Student: One tyrosine stands out on this target, because it sits on a helix beside a patch that is mostly greasy, acidic or glycine. The target is an adhesin from Salipaludibacillus, perhaps only one domain of it, and the binder is an 84-residue minibinder. Here are the two chains.
Target: MIITNEAKDYLMKVLEENHADTIRVTDTGEGGCGPVIGITLDKPEEADIVEEINSIQVAFEKAIYYDVKKATIDVQQGDGGEELVLTGITESC
Starting binder: HNYHIKVTVFIPKRAKKGRLEYRAVARVGKRRYRFKVWVDKKGNVEIYLYDANGRFIERRRARLKKKNIKSLKRLLERFLREIN

This is the structural model for those sequences.
């Protein structure tokens, strides 16, 4: 996984504001034919795979680790502001 | 009391003027819900609740004492307890 410098800055603000030290990458349960991936500040679970990426501690839900392993966390300008986006997940229906 | 409530709050979008836009998903027993939530700089909150099919259920206004995800999660849990 890649975390851009812009995403790192965004995440560091969110982590500081919430007194958290780890982000969690998880399946939201909203998907049909594949996982829909979300990013939370929930504490890591015992089975999570934990890695440090661009100075951010990241806990991956094991079931989706290989789906997001090559993905990028970036910041995108939306209609009303900035948001984290997850790119490089190619599936797909 | 409903010990089957689970609320998952995602990292927010940052809107202009310090407004935060959250999405959340929740489970109450076998029921699933989705939230859209706006929080302004002062901690004023506007909550939109939807069912699993995306059908709008209810809008509610509230106030957060602390503007963080933990406080928002507790507020959403309370809302779900009140409607169930």
């Amino acid at each position: 996984m890649i975390i851009t410098n812009e995403a790192k800055d965004y995440l560091m603000k969110v982590l500081e504001e919430n007194h958290a030290d780890t982000i969690r990458v998880t399946d939201t349960g909203e998907g049909g034919c594949g996982p829909v991936i979300g990013i939370t500040l929930d504490k890591p679970e015992e089975a999570d795979i934990v890695e440090e990426i661009n100075s951010i501690q990241v806990a991956f839900e094991k079931a989706i680790y290989y789906d997001v392993k090559k993905a990028t966390i970036d910041v995108q300008q939306g209609d009303g502001g900035e948001e984290l986006v997850l790119t490089g997940i190619t599936e797909s229906c | 009391h409903n010990y089957h409530i689970k609320v998952t709050v995602f990292i927010p979008k940052r809107a202009k003027k310090g407004r935060l836009e959250y999405r959340a998903v929740a489970r109450v027993g076998k029921r699933r819900y989705r939230f859209k939530v706006w929080v302004d700089k002062k901690g004023n909150v506007e909550i939109y609740l939807y069912d699993a099919n995306g059908r709008f259920i209810e809008r509610r206004r509230a106030r957060l004492k602390k503007k963080n995800i933990k406080s928002l999660k507790r507020l959403l849990e309370r809302f779900l307890r009140e409607i169930n």
Which residue is that, and what surrounds it?

Tutor: It is the target's Y10. Near it lie the greasy L11, V14, I39, L41 and L84, the acids E82 and E83, and a loop around D79 and G80. The binder reaches this site with a loop, residues 10 to 13, flanked by strands, while its first helix touches the target's N18 and L41. Every structure here is a model, and every verdict on binding comes from a computed interface score, not a measurement. Whether any of these designs really binds is unknown.

Student: Trial 1 is I69L, on the binder's first helix. Is binding lower or higher after it?

Tutor: Lower, by prediction, so the starting design remains the working design. The binder's I69 packs on the target's N18 and L41, and its backbone hydrogen-bonds to N18. L69 keeps only the L41 contact. Binder Y22 picks up a hydrogen bond to N18, but K16 loses its backbone pairing with G80. Both side chains are equally greasy, so the difference probably lies in their shape.

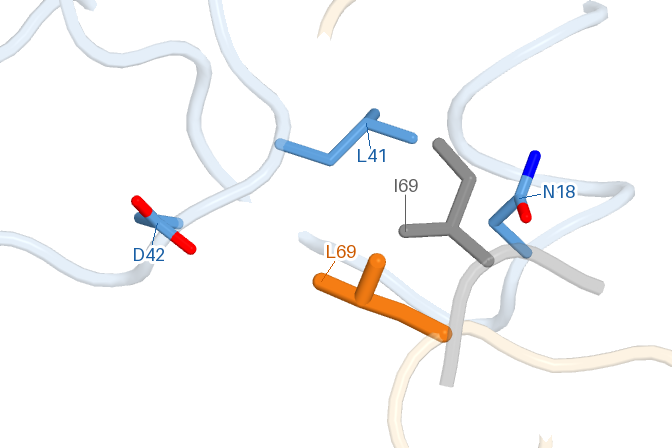
I69L on the binder, with the old side chain in gray, the new one in orange, and the target's N18, L41 and D42 in blue. In every panel, a dashed line is a polar contact in that particular model; a bond that most other predictions lack is treated as absent in the text.

Student: Trial 2 is F10Y, in the binder's loop. Would that count as an affinity-maturing change?

Tutor: Yes, it is predicted to mature affinity, and it carries forward into the working design. F10 packs on the target's T28, G38 and T40, and Y10 packs on the same three. The only listed change is a loss: binder V25 no longer packs on E30. The contacts therefore don't explain the gain. The added hydroxyl may simply suit a spot lined by threonines.

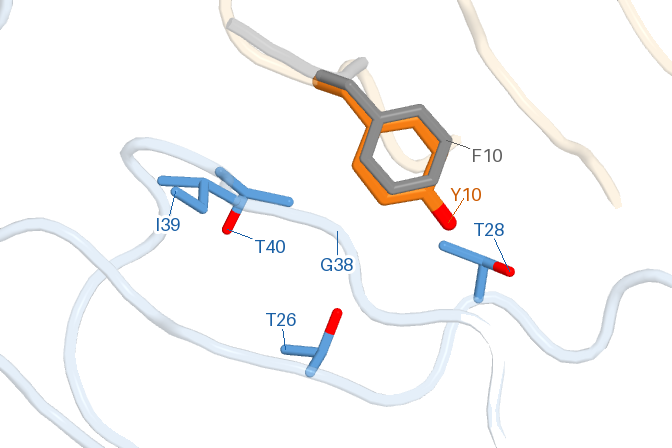
F10Y on the binder, beside the target's T26, T28, G38, I39 and T40.

Student: Trial 3 is L20M, on strand 3, where the leucine has no steady contact with the target. Would the binder bind better or worse?

Tutor: Much worse, apparently, according to the model, so L20 stays. M20 does pack on the target's G81, but the whole binder shifts. Binder I11 leaves V14 and T40, and the backbone of P12 loses its hydrogen bond to the target's Y10. A few new contacts form, including T8 on T40. My inference is that one extra contact at the edge doesn't repay a disturbed loop.

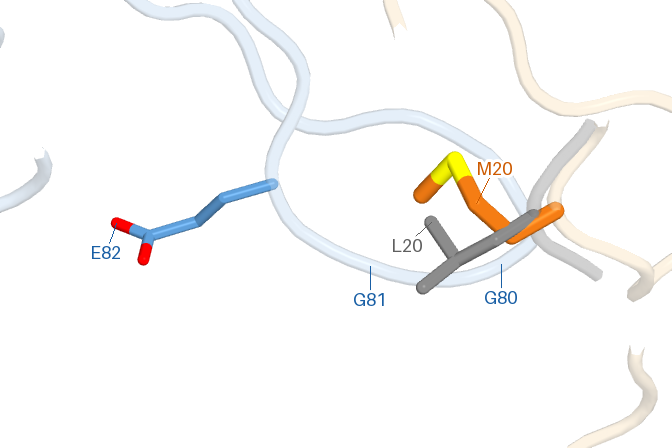
L20M on the binder, with the old binder laid onto the new pose, near the target's G80, G81 and E82.

Student: Trial 4 is R32D, on strand 4. How does it change affinity for the target?

Tutor: It probably lowers it, the prediction says, and R32 is kept. The arginine only grazes the target's G29, and D32 has no steady contact at all. Elsewhere, the backbone of binder R14 loses its hydrogen bond to the target's Y10. The site is rich in acids, so exchanging a positive charge for a negative one is a likely reason.

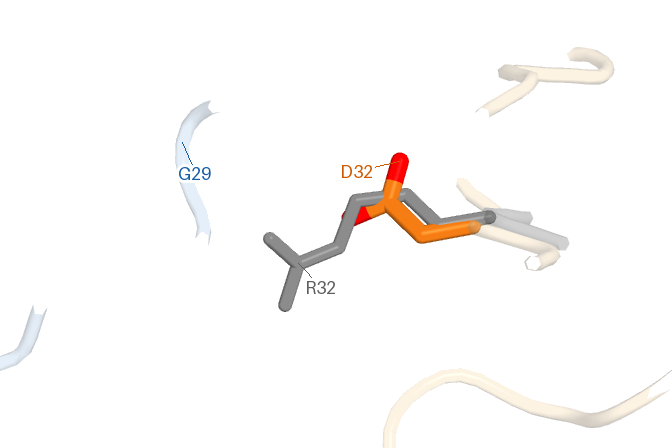
R32D on the binder, with the target's G29.

Student: Trial 5 is V9N, on strand 1. Is its effect on affinity positive, negative or null?

Tutor: Negative, and strongly so, in the prediction; V9 stays. The valine makes only a slight contact with the target's T40, and with N9 the model no longer places the binder with confidence. So slight a contact can't explain so large a drop. The suspect is the switch from a greasy side chain to a polar one, but that is a guess.

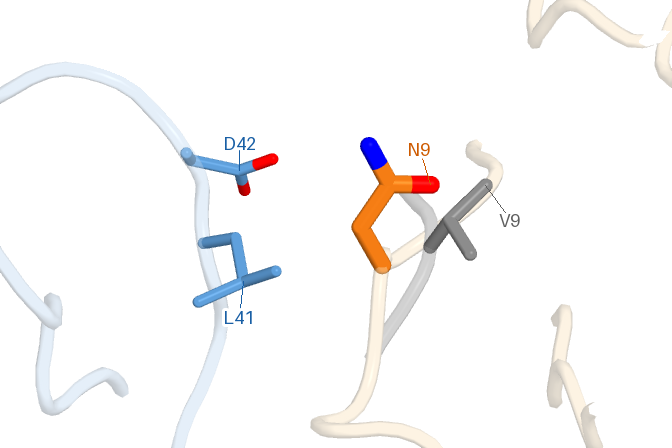
V9N on the binder, with the target's L41 and D42.

Student: Trial 6 combines three replacements: Y10H and I11T in the loop, and R14K on strand 2. Does this variant still hold onto the target as well as before?

Tutor: No, it is predicted to hold on far less well, and the working design is unchanged. Before, the binder's Y10 covers T28, G38 and T40. I11 packs on V14, I39, T40, L41 and L84 and pairs its backbone with I39. R14 makes backbone hydrogen bonds to the target's Y10 and E82. Afterwards none of these can be placed reliably. Losing greasy surface at I11 could matter, but the trio doesn't show which replacement does the harm.

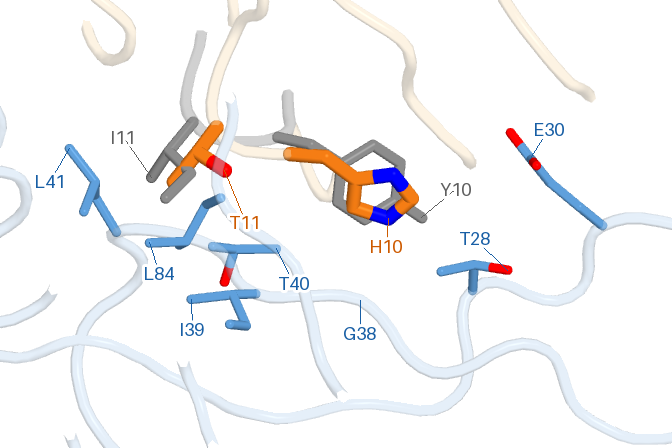
Y10H and I11T on the binder, around the target's T28, E30, G38, I39, T40, L41 and L84.

Student: Trial 7 takes R14K by itself. Is binding lower or higher?

Tutor: Lower, in the prediction, though not by as much as with the trio. R14 remains. K14 keeps the backbone pairing with the target's E82, adds a salt bridge to it, and packs on Y10 and G81. But three backbone hydrogen bonds disappear: its own to the target's Y10, K16's to G80 and I69's to N18. The positive charge is still there, so the lost backbone bonds are the likelier cost.

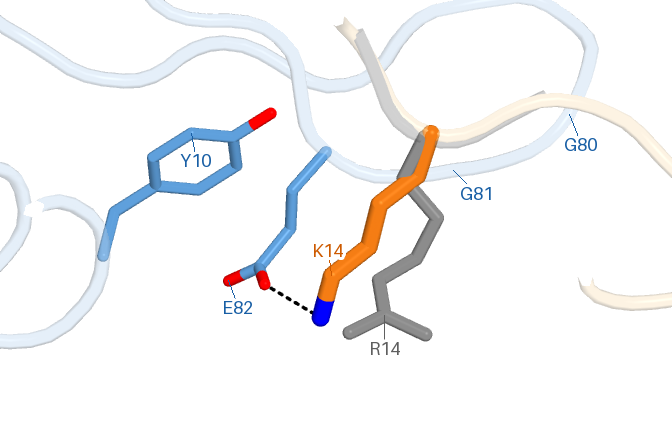
R14K on the binder, with the target's Y10, G80, G81 and E82.

Student: Trial 8 takes Y10H by itself. Does it mature affinity?

Tutor: No, it is predicted to erode affinity badly, so the binder keeps Y10. H10 still packs on the target's T28 but gives up G38 and T40. Binder V25 regains its packing on E30, which evidently doesn't compensate. Histidine's ring is smaller than tyrosine's, so it probably covers too little of this surface.

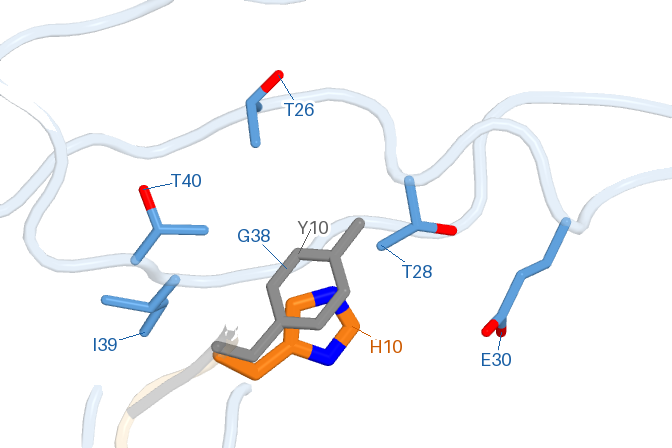
Y10H on the binder, with the target's T26, T28, E30, G38, I39 and T40.

Student: Trial 9 is P12E, in the same loop. Better or worse?

Tutor: Much worse, as far as the model can tell, and P12 stays. The proline's backbone hydrogen-bonds to the target's Y10. With E12 in its place, no reliable arrangement emerges. A new negative charge close to the target's E82 and E83 would be repelled, which is a reasonable inference for the drop.

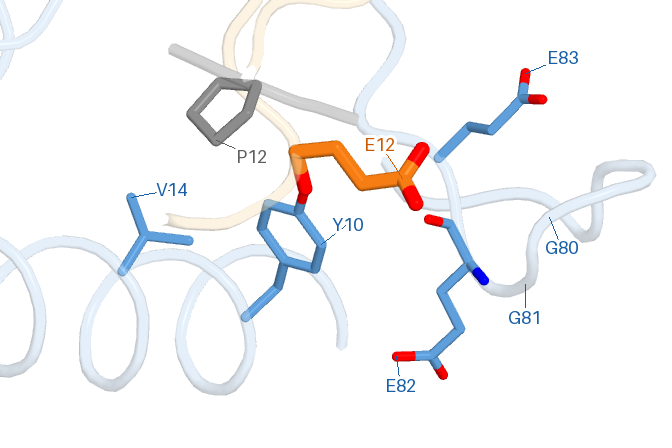
P12E on the binder, with the target's Y10, V14, G80, G81, E82 and E83.

Student: Trial 10 joins T8Y and V9N on strand 1 with I69T on the helix. How does the set change affinity?

Tutor: It probably lowers it a great deal, by prediction, and nothing carries forward. T8 lightly touches the target's T40 and D42, V9 lightly touches T40, and I69 holds N18 and L41. In the variant, none of the three has a dependable position. V9N alone already brings a large predicted loss, so it may be enough here. T8Y and I69T remain unjudged.

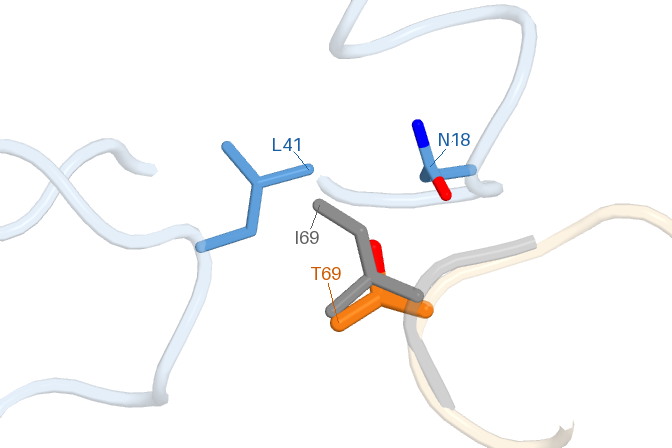
I69T on the binder, with the variant laid onto the earlier design's pose, near the target's N18 and L41.

Student: Trial 11 is K13M, in the loop. The lysine packs on the target's E83, an opposite charge. Is the effect positive, negative or null?

Tutor: Positive, the prediction says, and M13 joins the working design. It packs on the target's G38, I39 and L84 instead. The binder shifts: I11 leaves V14 and T40 for the target's Y10, while P12 trades its backbone bond to that Y10 for a backbone pairing with L84. T8 now packs on T40. A likely reason is that a long, greasy side chain suits I39 and L84 better than a charged one.

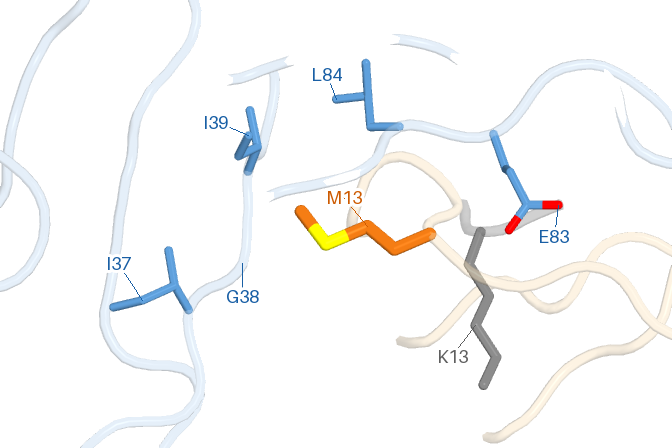
K13M on the binder, with the old binder laid onto the new pose, near the target's I37, G38, I39, E83 and L84.

Student: Trial 12 has Y10R in the loop, L20F on strand 3 and R34L on strand 4. Does the variant hold on as well?

Tutor: No, much less well, by prediction, so all three are dropped. In the working design, the binder's Y10 packs on T28, G38 and T40, and L20 now packs on G80 and G81. R34 makes a salt bridge with E30, and its side chain hydrogen-bonds to the backbone of T28. The variant has no trustworthy placement. R34L removes a charge that pairs with E30, which could hurt, but the three can't be separated.

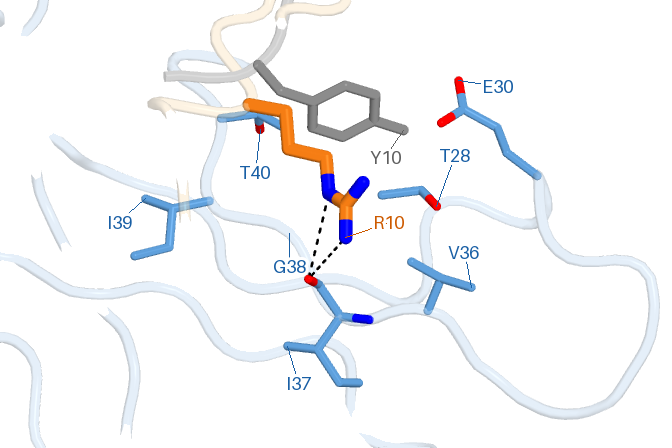
Y10R on the binder, with the target's T28, E30, V36, I37, G38, I39 and T40.

Student: Trial 13 repeats L20M, now alongside M13. Is binding lower or higher?

Tutor: Lower, by a large predicted margin, so L20 stays. M20 packs on the target's G80 and G81 just as the leucine does. The change shows up elsewhere: M13 leaves I39 and L84 for L86, and I11 loses the target's Y10. The cost probably comes from that disturbed greasy contact in the loop.

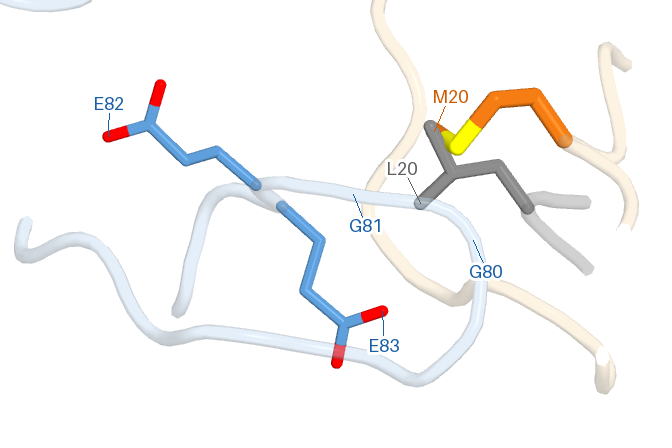
L20M on the binder, with the target's G80, G81, E82 and E83.

Student: Trial 14 brings L20M back together with A15S on strand 2 and A52K in a loop. Does the set mature affinity?

Tutor: Yes, as predicted, and all three carry forward. A15 offers only a backbone hydrogen bond to the target's E83. S15 keeps that, and its side chain adds hydrogen bonds to D79 and E83 and to the backbones of D79 and G80. M20 packs on G80, G81 and E83. K52, like A52, has no steady contact. Binder K41 and G18 lose contacts with the glycine loop, while K16's backbone gains D79. A small hydroxyl plausibly suits this polar loop, but A15S isn't tested alone, so the credit stays shared.

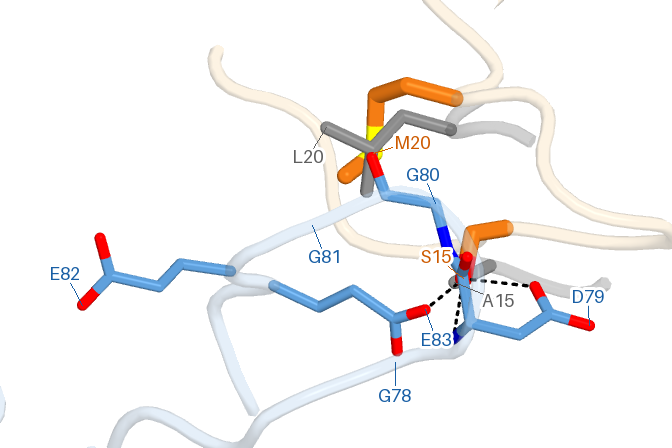
A15S and L20M on the binder, with the target's G78, D79, G80, G81, E82 and E83.

Student: Trial 15 is S15N. Better or worse?

Tutor: Far worse, the model suggests, so S15 stays. N15 still hydrogen-bonds to the target's E83 and to the backbones of G80 and G81, but loses D79. The backbones of K16 and K17 also lose D79, and M20 loses G80. Asparagine is polar too, so its larger size is the likelier problem.

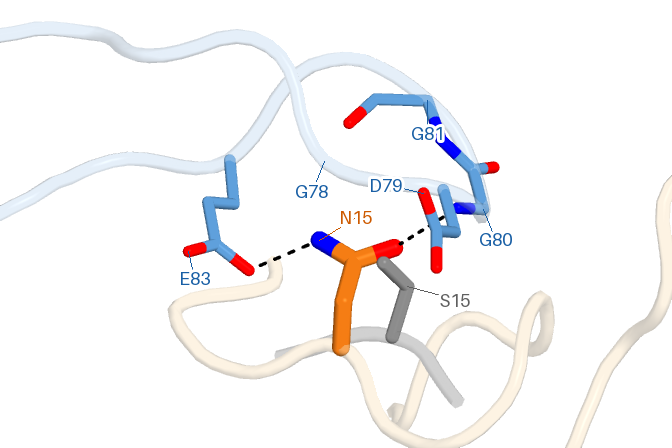
S15N on the binder, with the target's G78, D79, G80, G81 and E83.

Student: Trial 16 is S15L. How does that change affinity?

Tutor: It probably lowers it sharply, in the prediction, and S15 is retained. The serine's hydrogen bonds to D79, G80 and E83 give way to a pose the model can't settle. Leucine is bulkier and its side chain can't hydrogen-bond, so it likely fails on both size and polarity.

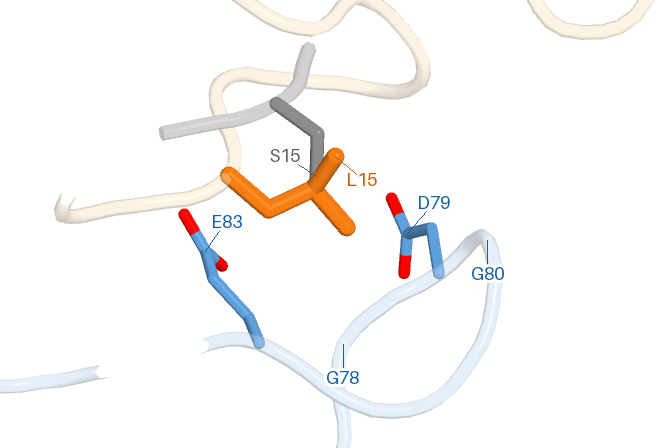
S15L on the binder, with the target's G78, D79, G80 and E83.

Student: Trial 17 groups Y10L in the loop, R23Q on strand 3 and K41I in another loop. Positive, negative or null?

Tutor: Negative, with a large predicted loss, and the working design stands. The binder's Y10 covers T28, G38 and T40, R23 forms a salt bridge with E30, and K41 only skims D79. The variant's placement is uncertain throughout. It gives up an aromatic ring and two positive charges facing acids; any of these may contribute, and the trial can't say which.

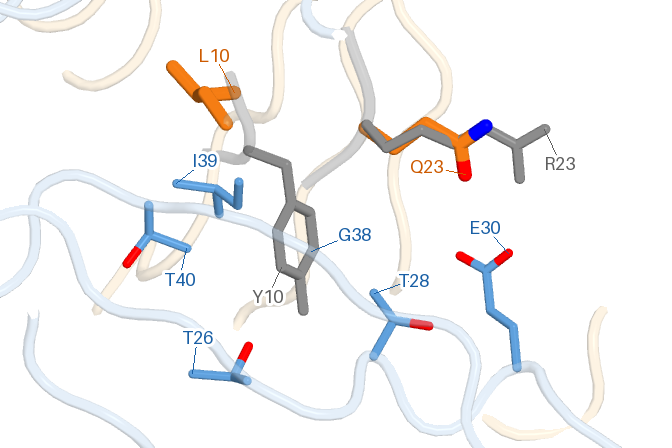
Y10L and R23Q on the binder, with the variant laid onto the earlier design's pose, near the target's T26, T28, E30, G38, I39 and T40.

Student: Trial 18 is K6R, on strand 1. Does the variant hold on as well as before?

Tutor: Yes, just as well, by prediction, so K6 simply stays. K6 forms a salt bridge with the target's E45, while R6 has no steady contact. Since losing the bridge costs nothing noticeable, it probably contributes little.

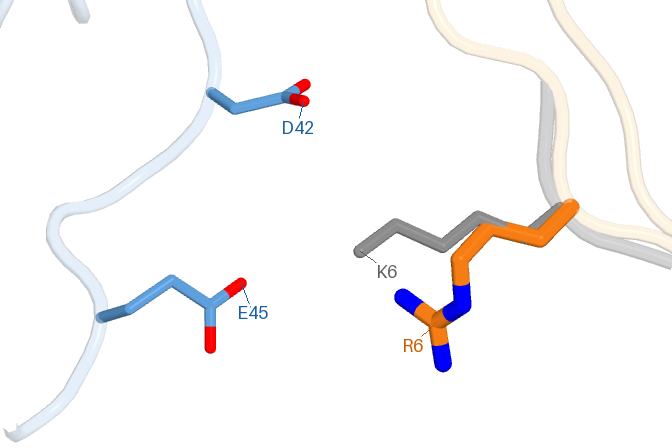
K6R on the binder, with the target's D42 and E45.

Student: So which design comes out best overall?

Tutor: The working design as it now stands, with F10Y, K13M, A15S, L20M and A52K. It is predicted to bind far better than the start.
Final binder: HNYHIKVTVYIPMRSKKGRMEYRAVARVGKRRYRFKVWVDKKGNVEIYLYDKNGRFIERRRARLKKKNIKSLKRLLERFLREIN

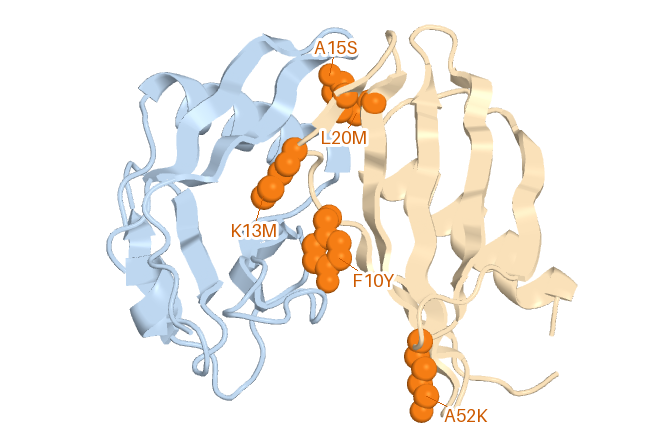
The whole final complex, with the target in pale blue, the binder in pale orange, and the side chains that differ from the start as orange spheres.

Student: What does this target want from a binder, then?

Tutor: The predictions favor a loop that is aromatic, then greasy. At binder position 10, tyrosine beats phenylalanine, and histidine fails; arginine and leucine appear only in losing groups. I11 sits among the target's Y10, I39, L41 and L84, so a greasy residue looks right, though its only replacement, threonine, comes in a group. Position 12 favors proline over glutamate, and position 13 favors methionine over lysine.

Beside the loop around D79 and G80, position 15 seems to want something small that can hydrogen-bond: serine does well in company, while asparagine and leucine both fail. Methionine at position 20 does well only alongside A15S and A52K, and loses twice alone. Arginine is favored over lysine at position 14, and isoleucine over leucine at position 69.

As for charge, R23 and R34 both pair with the target's E30 and are worth keeping, although they are replaced only in groups. R32 is favored over aspartate. Position 6 tolerates either lysine or arginine. The things to avoid are new negative charges near the target's acids, bulk at position 15, and a polar residue at position 9, even though it hardly meets the target.